Scientist: How does a binder grip a surface where greasy side chains lie among acidic ones and exposed loop backbone? That is the problem posed by this site on a ferritin/DPS domain-containing protein.

The target: MIPTKPKSSSKSSTDTLQSLTGNLTLLYIKAKNYHWNTTGPNFYGDHHTFDGIQDGALDWIDTVGERIRALQQGICACAAAYLEDAWFPEGDFELDAEGMKADMVKTLDCISAHIMDMIKSGEFDEVTSNILQDLCAFIDKQNYFVRSSL

The starting minibinder: GLSEEEKKRLEEGYKYIEAALETLKRRGKKEFKLKNLKSYLEFAIEYILKKKPSEKYAKRKARSILLEFGVKKYLTKEELEKAVEEIVKAVR

The two are predicted to dock like this:
Amino acid sequence: MIPTKPKSSSKSSTDTLQSLTGNLTLLYIKAKNYHWNTTGPNFYGDHHTFDGIQDGALDWIDTVGERIRALQQGICACAAAYLEDAWFPEGDFELDAEGMKADMVKTLDCISAHIMDMIKSGEFDEVTSNILQDLCAFIDKQNYFVRSSL
Amino acid sequence: GLSEEEKKRLEEGYKYIEAALETLKRRGKKEFKLKNLKSYLEFAIEYILKKKPSEKYAKRKARSILLEFGVKKYLTKEELEKAVEEIVKAVR
């Protein structure tokens, strides 16, 4: 019997997926923050733009988290660990609507770049890589919506 | 557009950001965190220059970004406050 081990089951690649679930959770929270707190003449559009990011991020958290479980790895749903591994700062509800959107653009840019680095690393099996590609497309599409509303 | 004076103030702010990043880099902070920190500090000073918020808010914004990127492991309290003062003063 030849023992084999999927590439994505390595400790390093699983830790990276764990970090991604945390950062998607932080994105969800930032989007909800801005969904609640945005004001001004473009309120309706901005409110729904942030809502779309919030809702999509929630679904993607589940997809990535369940992928970790499908790879037979444990997953930590641990808020303190998420903040420790954060790639971007928390939302600032004192920003005006333009500032909230500019912050969201930078947040989505940061996440997109990190996911692209993960894809290019070659550390993940093809199924996990496909999930990352679809996620990156979602992030980039949301970023296009936010940029277009600035 | 930015006035010539505003462009010069942003350039000065960028210099103070780079100085803080160089100190953090010498003290071992991870490069990917420094890239993200740079981006967010640049966002902050651009926002401060354009919207002209209170000095209290401007300092809190810059400090919050630095702290959320975990710089306390690398900077003393005095160094953190100096960086905050220099960055904010440049664009106010």

Colleague: Its second and third helices face the site. All structures and binding changes here are computed, not measured. Each mutant is compared with the template, the best design so far.

Scientist: Is binding impaired by arginine in place of the binder's Lys33, with phenylalanine in place of Tyr40 and Tyr47?

Colleague: Yes, severely, the prediction says. In the template, these second-helix residues hydrogen-bond to the target: Lys33 to Ala86's backbone, Tyr40 to Lys30, Asp103 and Thr107, and Tyr47 to Asp96's backbone. The mutant has no reliable placement, and the blame can't be divided.

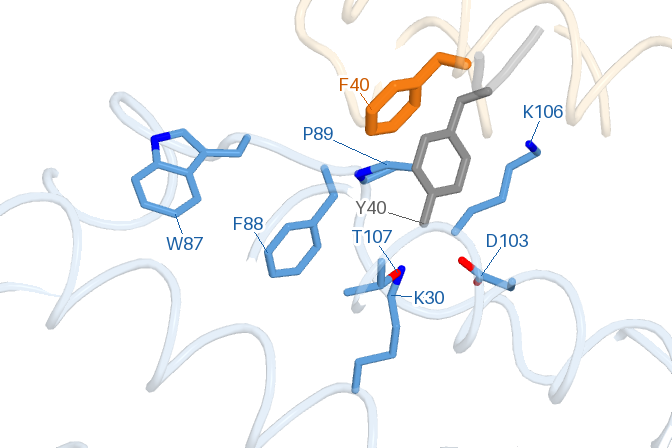
Phenylalanine in place of Tyr40, superposed near target Lys30, Asp103 and Thr107, with old side chains gray, new ones orange and target residues blue. In every panel, a dashed line is a polar contact in that particular model; some don't hold up in repeat predictions, and the text doesn't count them.

Scientist: Does serine in place of Phe69, on the third helix, outperform the template?

Colleague: No, it is predicted to underperform badly, with no dependable docking. Phe69 rests against the target's Trp87 and Pro89, and small, polar serine presumably can't replace that packing here.

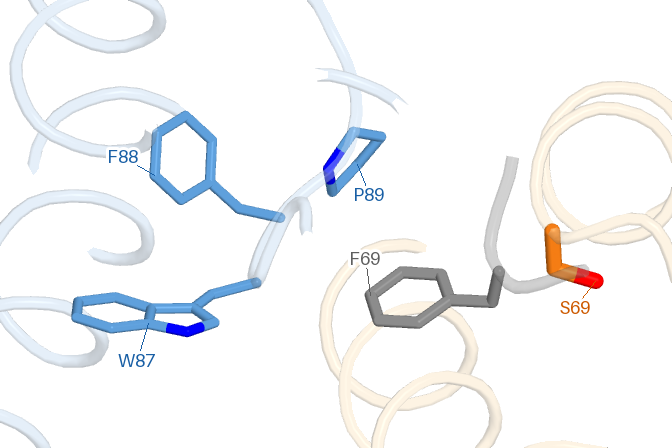
Serine in place of Phe69, near target Trp87, Phe88 and Pro89.

Scientist: With arginine in place of Tyr40 and tyrosine in place of Phe43 and Phe69, is the binder a weaker or stronger partner?

Colleague: Much weaker, it appears, with no credible modelled complex. Second-helix Phe43 lies against the target's Leu95, Ala102, Asp103 and Lys106. Adding charge and hydroxyls at these packed positions may be costly.

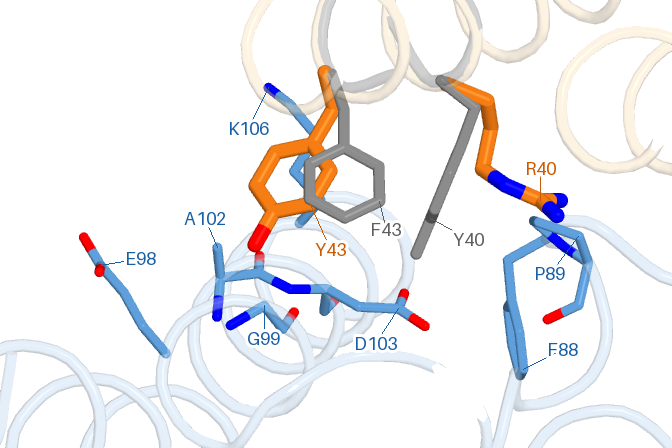
Arginine in place of Tyr40 and tyrosine in place of Phe43, superposed near target Phe88, Ala102 and Lys106.

Scientist: Does binding suffer with serine in place of Asn36, methionine in place of Tyr40 and arginine in place of Lys50?

Colleague: Yes, heavily, and the predicted pose changes. Along the second helix, position 36 switches its backbone hydrogen bond from the target's Trp87 to Asp85, and Met40 packs on the Ala86–Pro89 loop. Lys50's salt bridge to target Glu98 gives way to an arginine near target Lys106, probably a repulsive pairing.

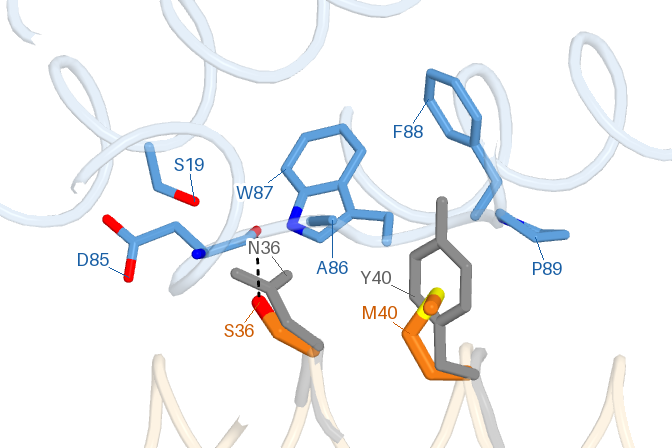
Methionine in place of Tyr40 and serine in place of Asn36, superposed near target Asp85, Trp87 and Phe88.

Scientist: Do histidine in place of Tyr40, glutamine in place of Lys50 and alanine in place of Glu68 beat the template?

Colleague: No, predicted binding falls far short, and the placement is uncertain. Glutamine can't form Lys50's salt bridge, and alanine lacks the side chain that third-helix Glu68 lays along the target's Pro89 and Glu90. Any of the substitutions could matter.

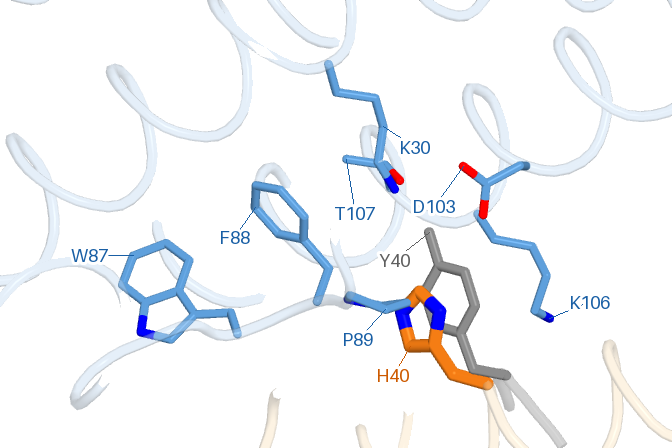
Histidine in place of Tyr40, near target Phe88, Asp103 and Thr107.

Scientist: Weaker or stronger with aspartate in place of Asn36, serine in place of Tyr47 and lysine in place of Glu68?

Colleague: Far weaker, by prediction, with no settled pose. Serine lacks the ring that covers the target's Leu95 and Gly99. Aspartate can't donate a hydrogen bond as asparagine can, and lysine may not suit the backbone of target Glu90, which Glu68 bonds to.

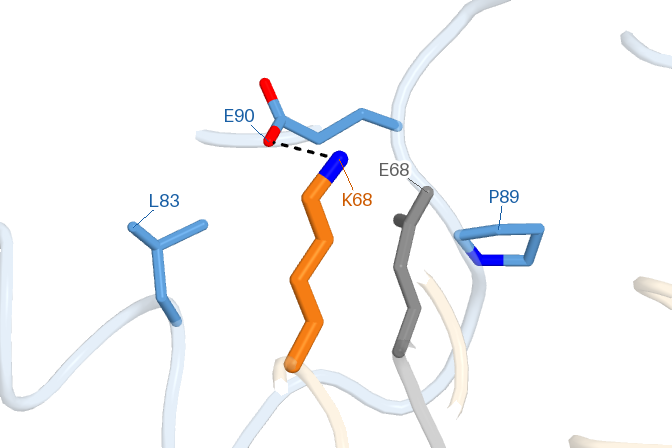
Lysine in place of Glu68, near target Pro89 and Glu90.

Scientist: Is binding impaired by leucine in place of Tyr40 and arginine in place of Glu68?

Colleague: Greatly, in a prediction that finds no firm docking. Both originals touch the target's Pro89, so losing a flat ring and reversing a charge may disturb that loop contact from two sides.

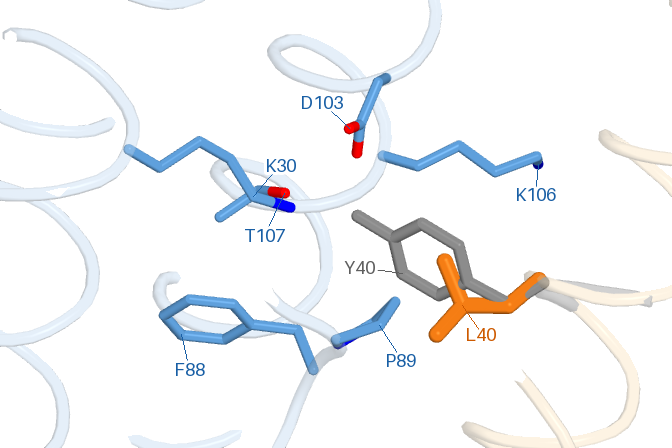
Leucine in place of Tyr40, superposed near target Phe88, Pro89 and Lys106.

Scientist: Would glutamine in place of Asn36, asparagine in place of Tyr57 and arginine in place of Lys61 outperform the template?

Colleague: No, the mutant is expected to bind far worse, and its position is unresolved. On the third helix, Tyr57 packs against the target's Asp92 and Glu94, while Lys61 pairs with Asp92. The other substitutions are conservative, so the missing ring is a plausible suspect.

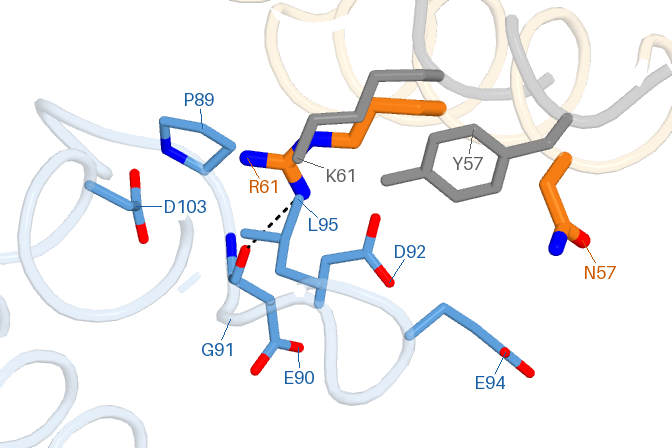
Arginine in place of Lys61 and asparagine in place of Tyr57, near target Asp92 and Glu94.

Scientist: What kind of partner results from alanine in place of Lys33, aspartate in place of Tyr47 and valine in place of Lys50?

Colleague: A much weaker one, apparently, lacking a convincing modelled pose. Two positive charges go, and an acid replaces the ring near the target's Asp96 and Glu98, which likely invites repulsion.

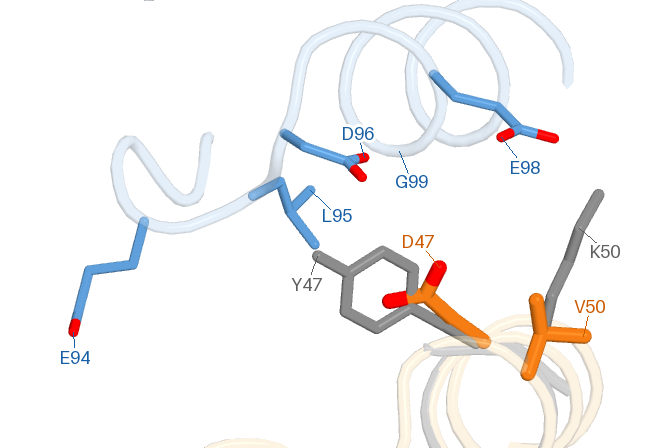
Aspartate in place of Tyr47 and valine in place of Lys50, superposed near target Asp96 and Glu98.

Scientist: Is binding hurt by phenylalanine in place of Tyr47 and isoleucine in place of Phe69?

Colleague: Yes, sharply, with no trustworthy complex predicted. Both are hydrophobic, but one drops the hydroxyl that probably bonds to target Asp96's backbone, and the other reshapes the packing against target Trp87 and Pro89.

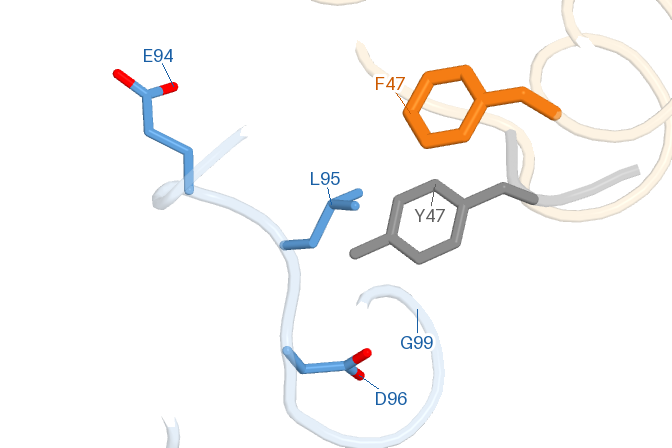
Phenylalanine in place of Tyr47, near target Leu95, Asp96 and Gly99.

Scientist: Does tyrosine in place of Lys50 improve on the template?

Colleague: No, its predicted binding is far poorer and its docking unclear. This lone substitution removes the salt bridge to the target's Glu98, suggesting that the charge matters, though the ring's bulk could also interfere.

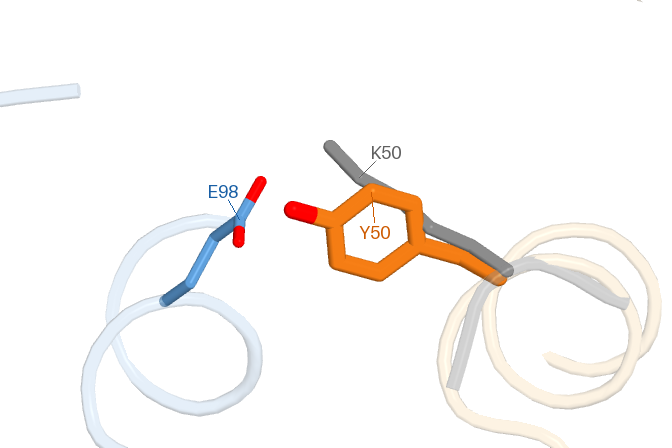
Tyrosine in place of Lys50, superposed near target Glu98.

Scientist: Does aspartate in place of Glu68 make a weaker or stronger partner?

Colleague: Stronger, the prediction suggests, so this becomes the template. The shorter acid keeps the same contacts with the target's Pro89 and Glu90. Elsewhere, binder Phe32 gains target Trp87 and binder Lys33 bonds to target Glu84's backbone, while binder Phe43 leaves target Leu95. Perhaps the binder seats a little differently.

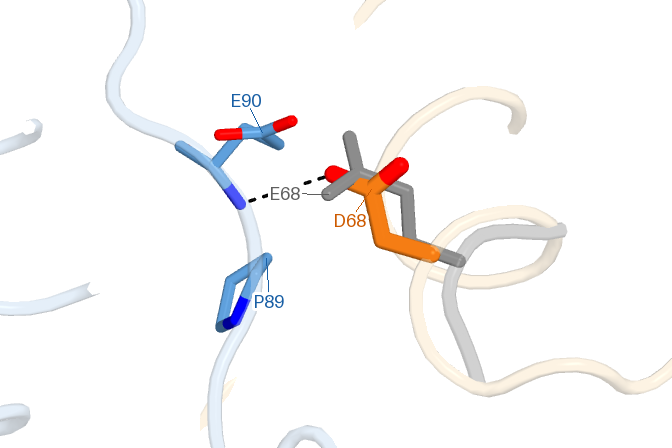
Aspartate in place of Glu68, near target Pro89 and Glu90.

Scientist: Is binding impaired by methionine in place of Asn36, phenylalanine in place of Tyr40 and alanine in place of Phe69?

Colleague: Not at all; predicted binding is enhanced, and all three carry forward. Met36 trades a backbone hydrogen bond for packing on the target's Trp87, Phe88 and Pro89. Phe40 keeps much of tyrosine's packing without its hydrogen bonds, and Ala69 makes no lasting contact. Methionine may take over the patch Phe69 covered, which could explain why a small residue is tolerated now, unlike serine earlier.

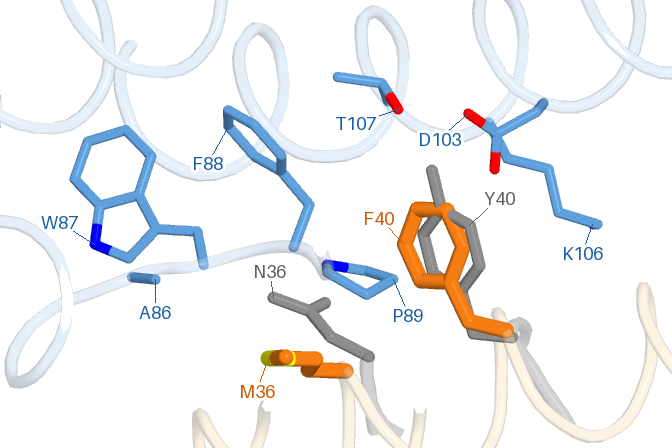
Phenylalanine in place of Tyr40 and methionine in place of Asn36, near target Trp87, Phe88 and Pro89.

Scientist: Do methionine in place of Lys51, lysine in place of Arg60 and phenylalanine in place of Lys61 outperform that template?

Colleague: No, they are predicted to underperform badly, leaving no reliable pose. Second-helix Lys51 forms salt bridges with the target's Asp96 and Glu98, third-helix Arg60 with Glu94, and Lys61 with Asp92. Removing two charges and shortening the third side chain may be too much together.

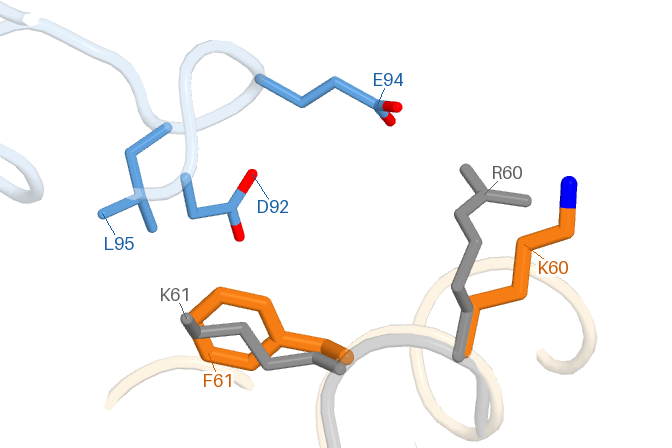
Phenylalanine in place of Lys61 and lysine in place of Arg60, superposed near target Asp92 and Glu94.

Scientist: Is the binder weaker or stronger with serine in place of Tyr57?

Colleague: Much weaker, as modelled. Tyrosine hydrogen-bonds to the target's Asp92 and packs on it and Glu94, whereas serine keeps no consistent contact. A hydroxyl seems of little use without the ring's reach.

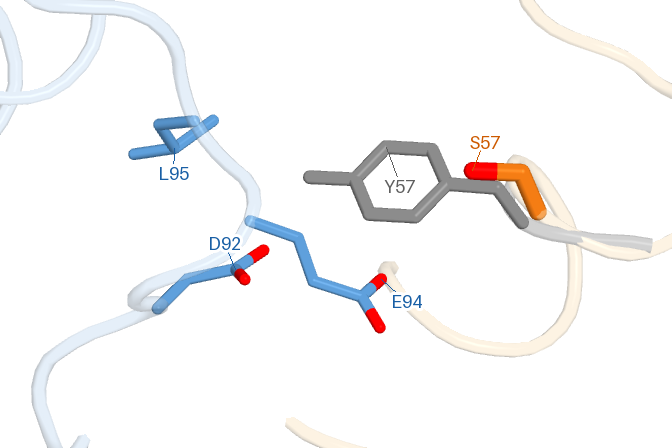
Serine in place of Tyr57, near target Asp92, Glu94 and Leu95.

Scientist: Does binding suffer with tyrosine back in place of Phe40?

Colleague: Yes, predicted binding declines. Hydrogen bonds to the target's Asp103 and Thr107 return, but packing on Thr107 goes, as does binder Phe43's contact with target Leu95. Those bonds may not repay the cost of stripping water from the hydroxyl.

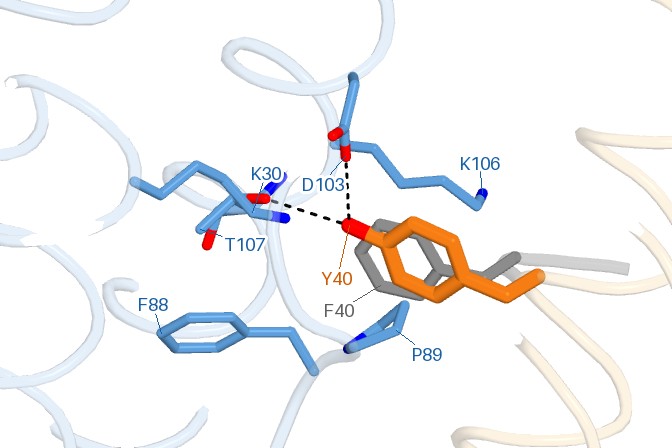
Tyrosine in place of Phe40, near target Phe88, Asp103 and Thr107.

Scientist: Do tyrosine in place of Phe32 and leucine in place of Lys61 beat the template?

Colleague: Yes, they are predicted to, and both are kept. Second-helix Tyr32 holds the target's Trp87 and His114 but loses Asp85. Leu61 packs against target Asp92, so the old salt bridge seems dispensable. Binder Tyr47 and Lys51 gain packing on target Asp96, though neither substitution can claim the credit alone.

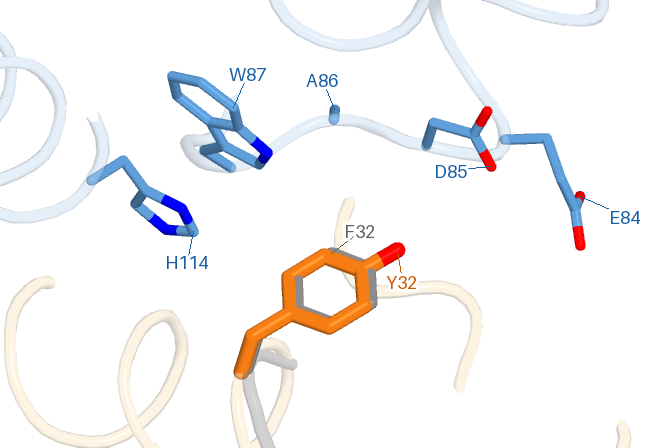
Tyrosine in place of Phe32, near target Asp85, Trp87 and His114.

Scientist: Weaker or stronger with histidine in place of Tyr32, arginine in place of Phe43 and glutamate in place of Asp68?

Colleague: Far weaker, it appears, with no secure predicted docking. Arginine brings charge to Phe43's packed position beside the target's Lys106, histidine shrinks the ring against target Trp87, and glutamate undoes an earlier gain.

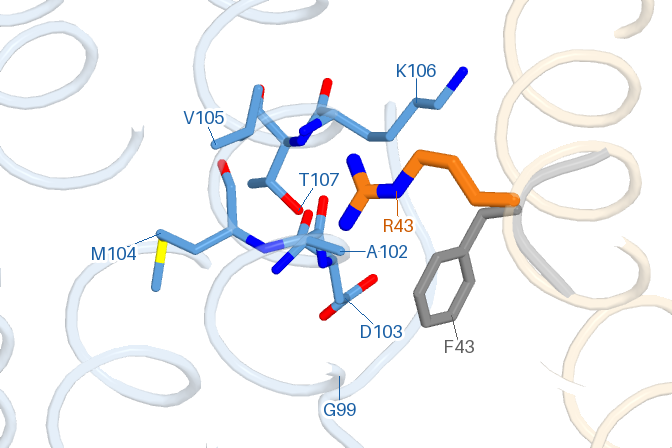
Arginine in place of Phe43, superposed near target Ala102, Asp103 and Lys106.

Scientist: Which design comes out best overall?

Colleague: The one carrying Tyr32, Met36, Phe40, Leu61, Asp68 and Ala69. It is predicted to bind far better than the start, with a confidently modelled interface.

Its sequence: GLSEEEKKRLEEGYKYIEAALETLKRRGKKEYKLKMLKSFLEFAIEYILKKKPSEKYAKRLARSILLDAGVKKYLTKEELEKAVEEIVKAVR

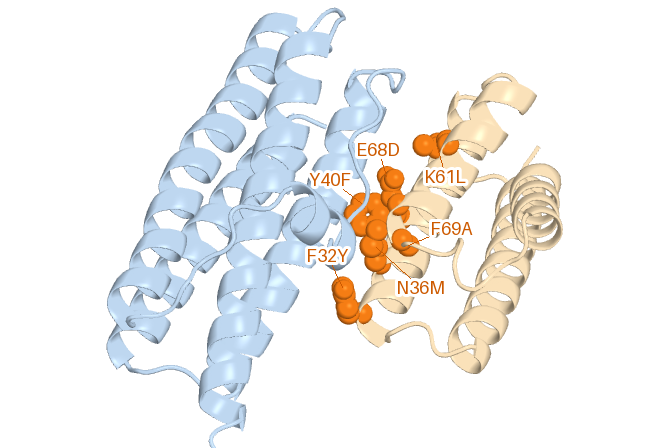
The final complex, with the target pale blue, the binder pale orange and side chains differing from the start as orange spheres.

Scientist: So what does this target want from a binder?

Colleague: The predictions favor a hydrophobic center: binder Met36 and Phe40 on the target's Trp87–Pro89 loop, flanked by aromatics at 32 and 43. Around it, they favor binder tyrosines at 47 and 57, which both pack and hydrogen-bond, a short acid at 68 by target Glu90's backbone, and positive charges at 50, 51 and 60 facing target Glu98, Asp96 and Glu94. Single substitutions support binder positions 40, 50, 57 and 68; the others rest on contacts and combined changes.

They disfavor shrinking Tyr57, putting a ring at 50, restoring the hydroxyl at 40 and, less certainly, placing charge at 40 or 43. Avoid trimming binder Phe69 unless something else covers the loop.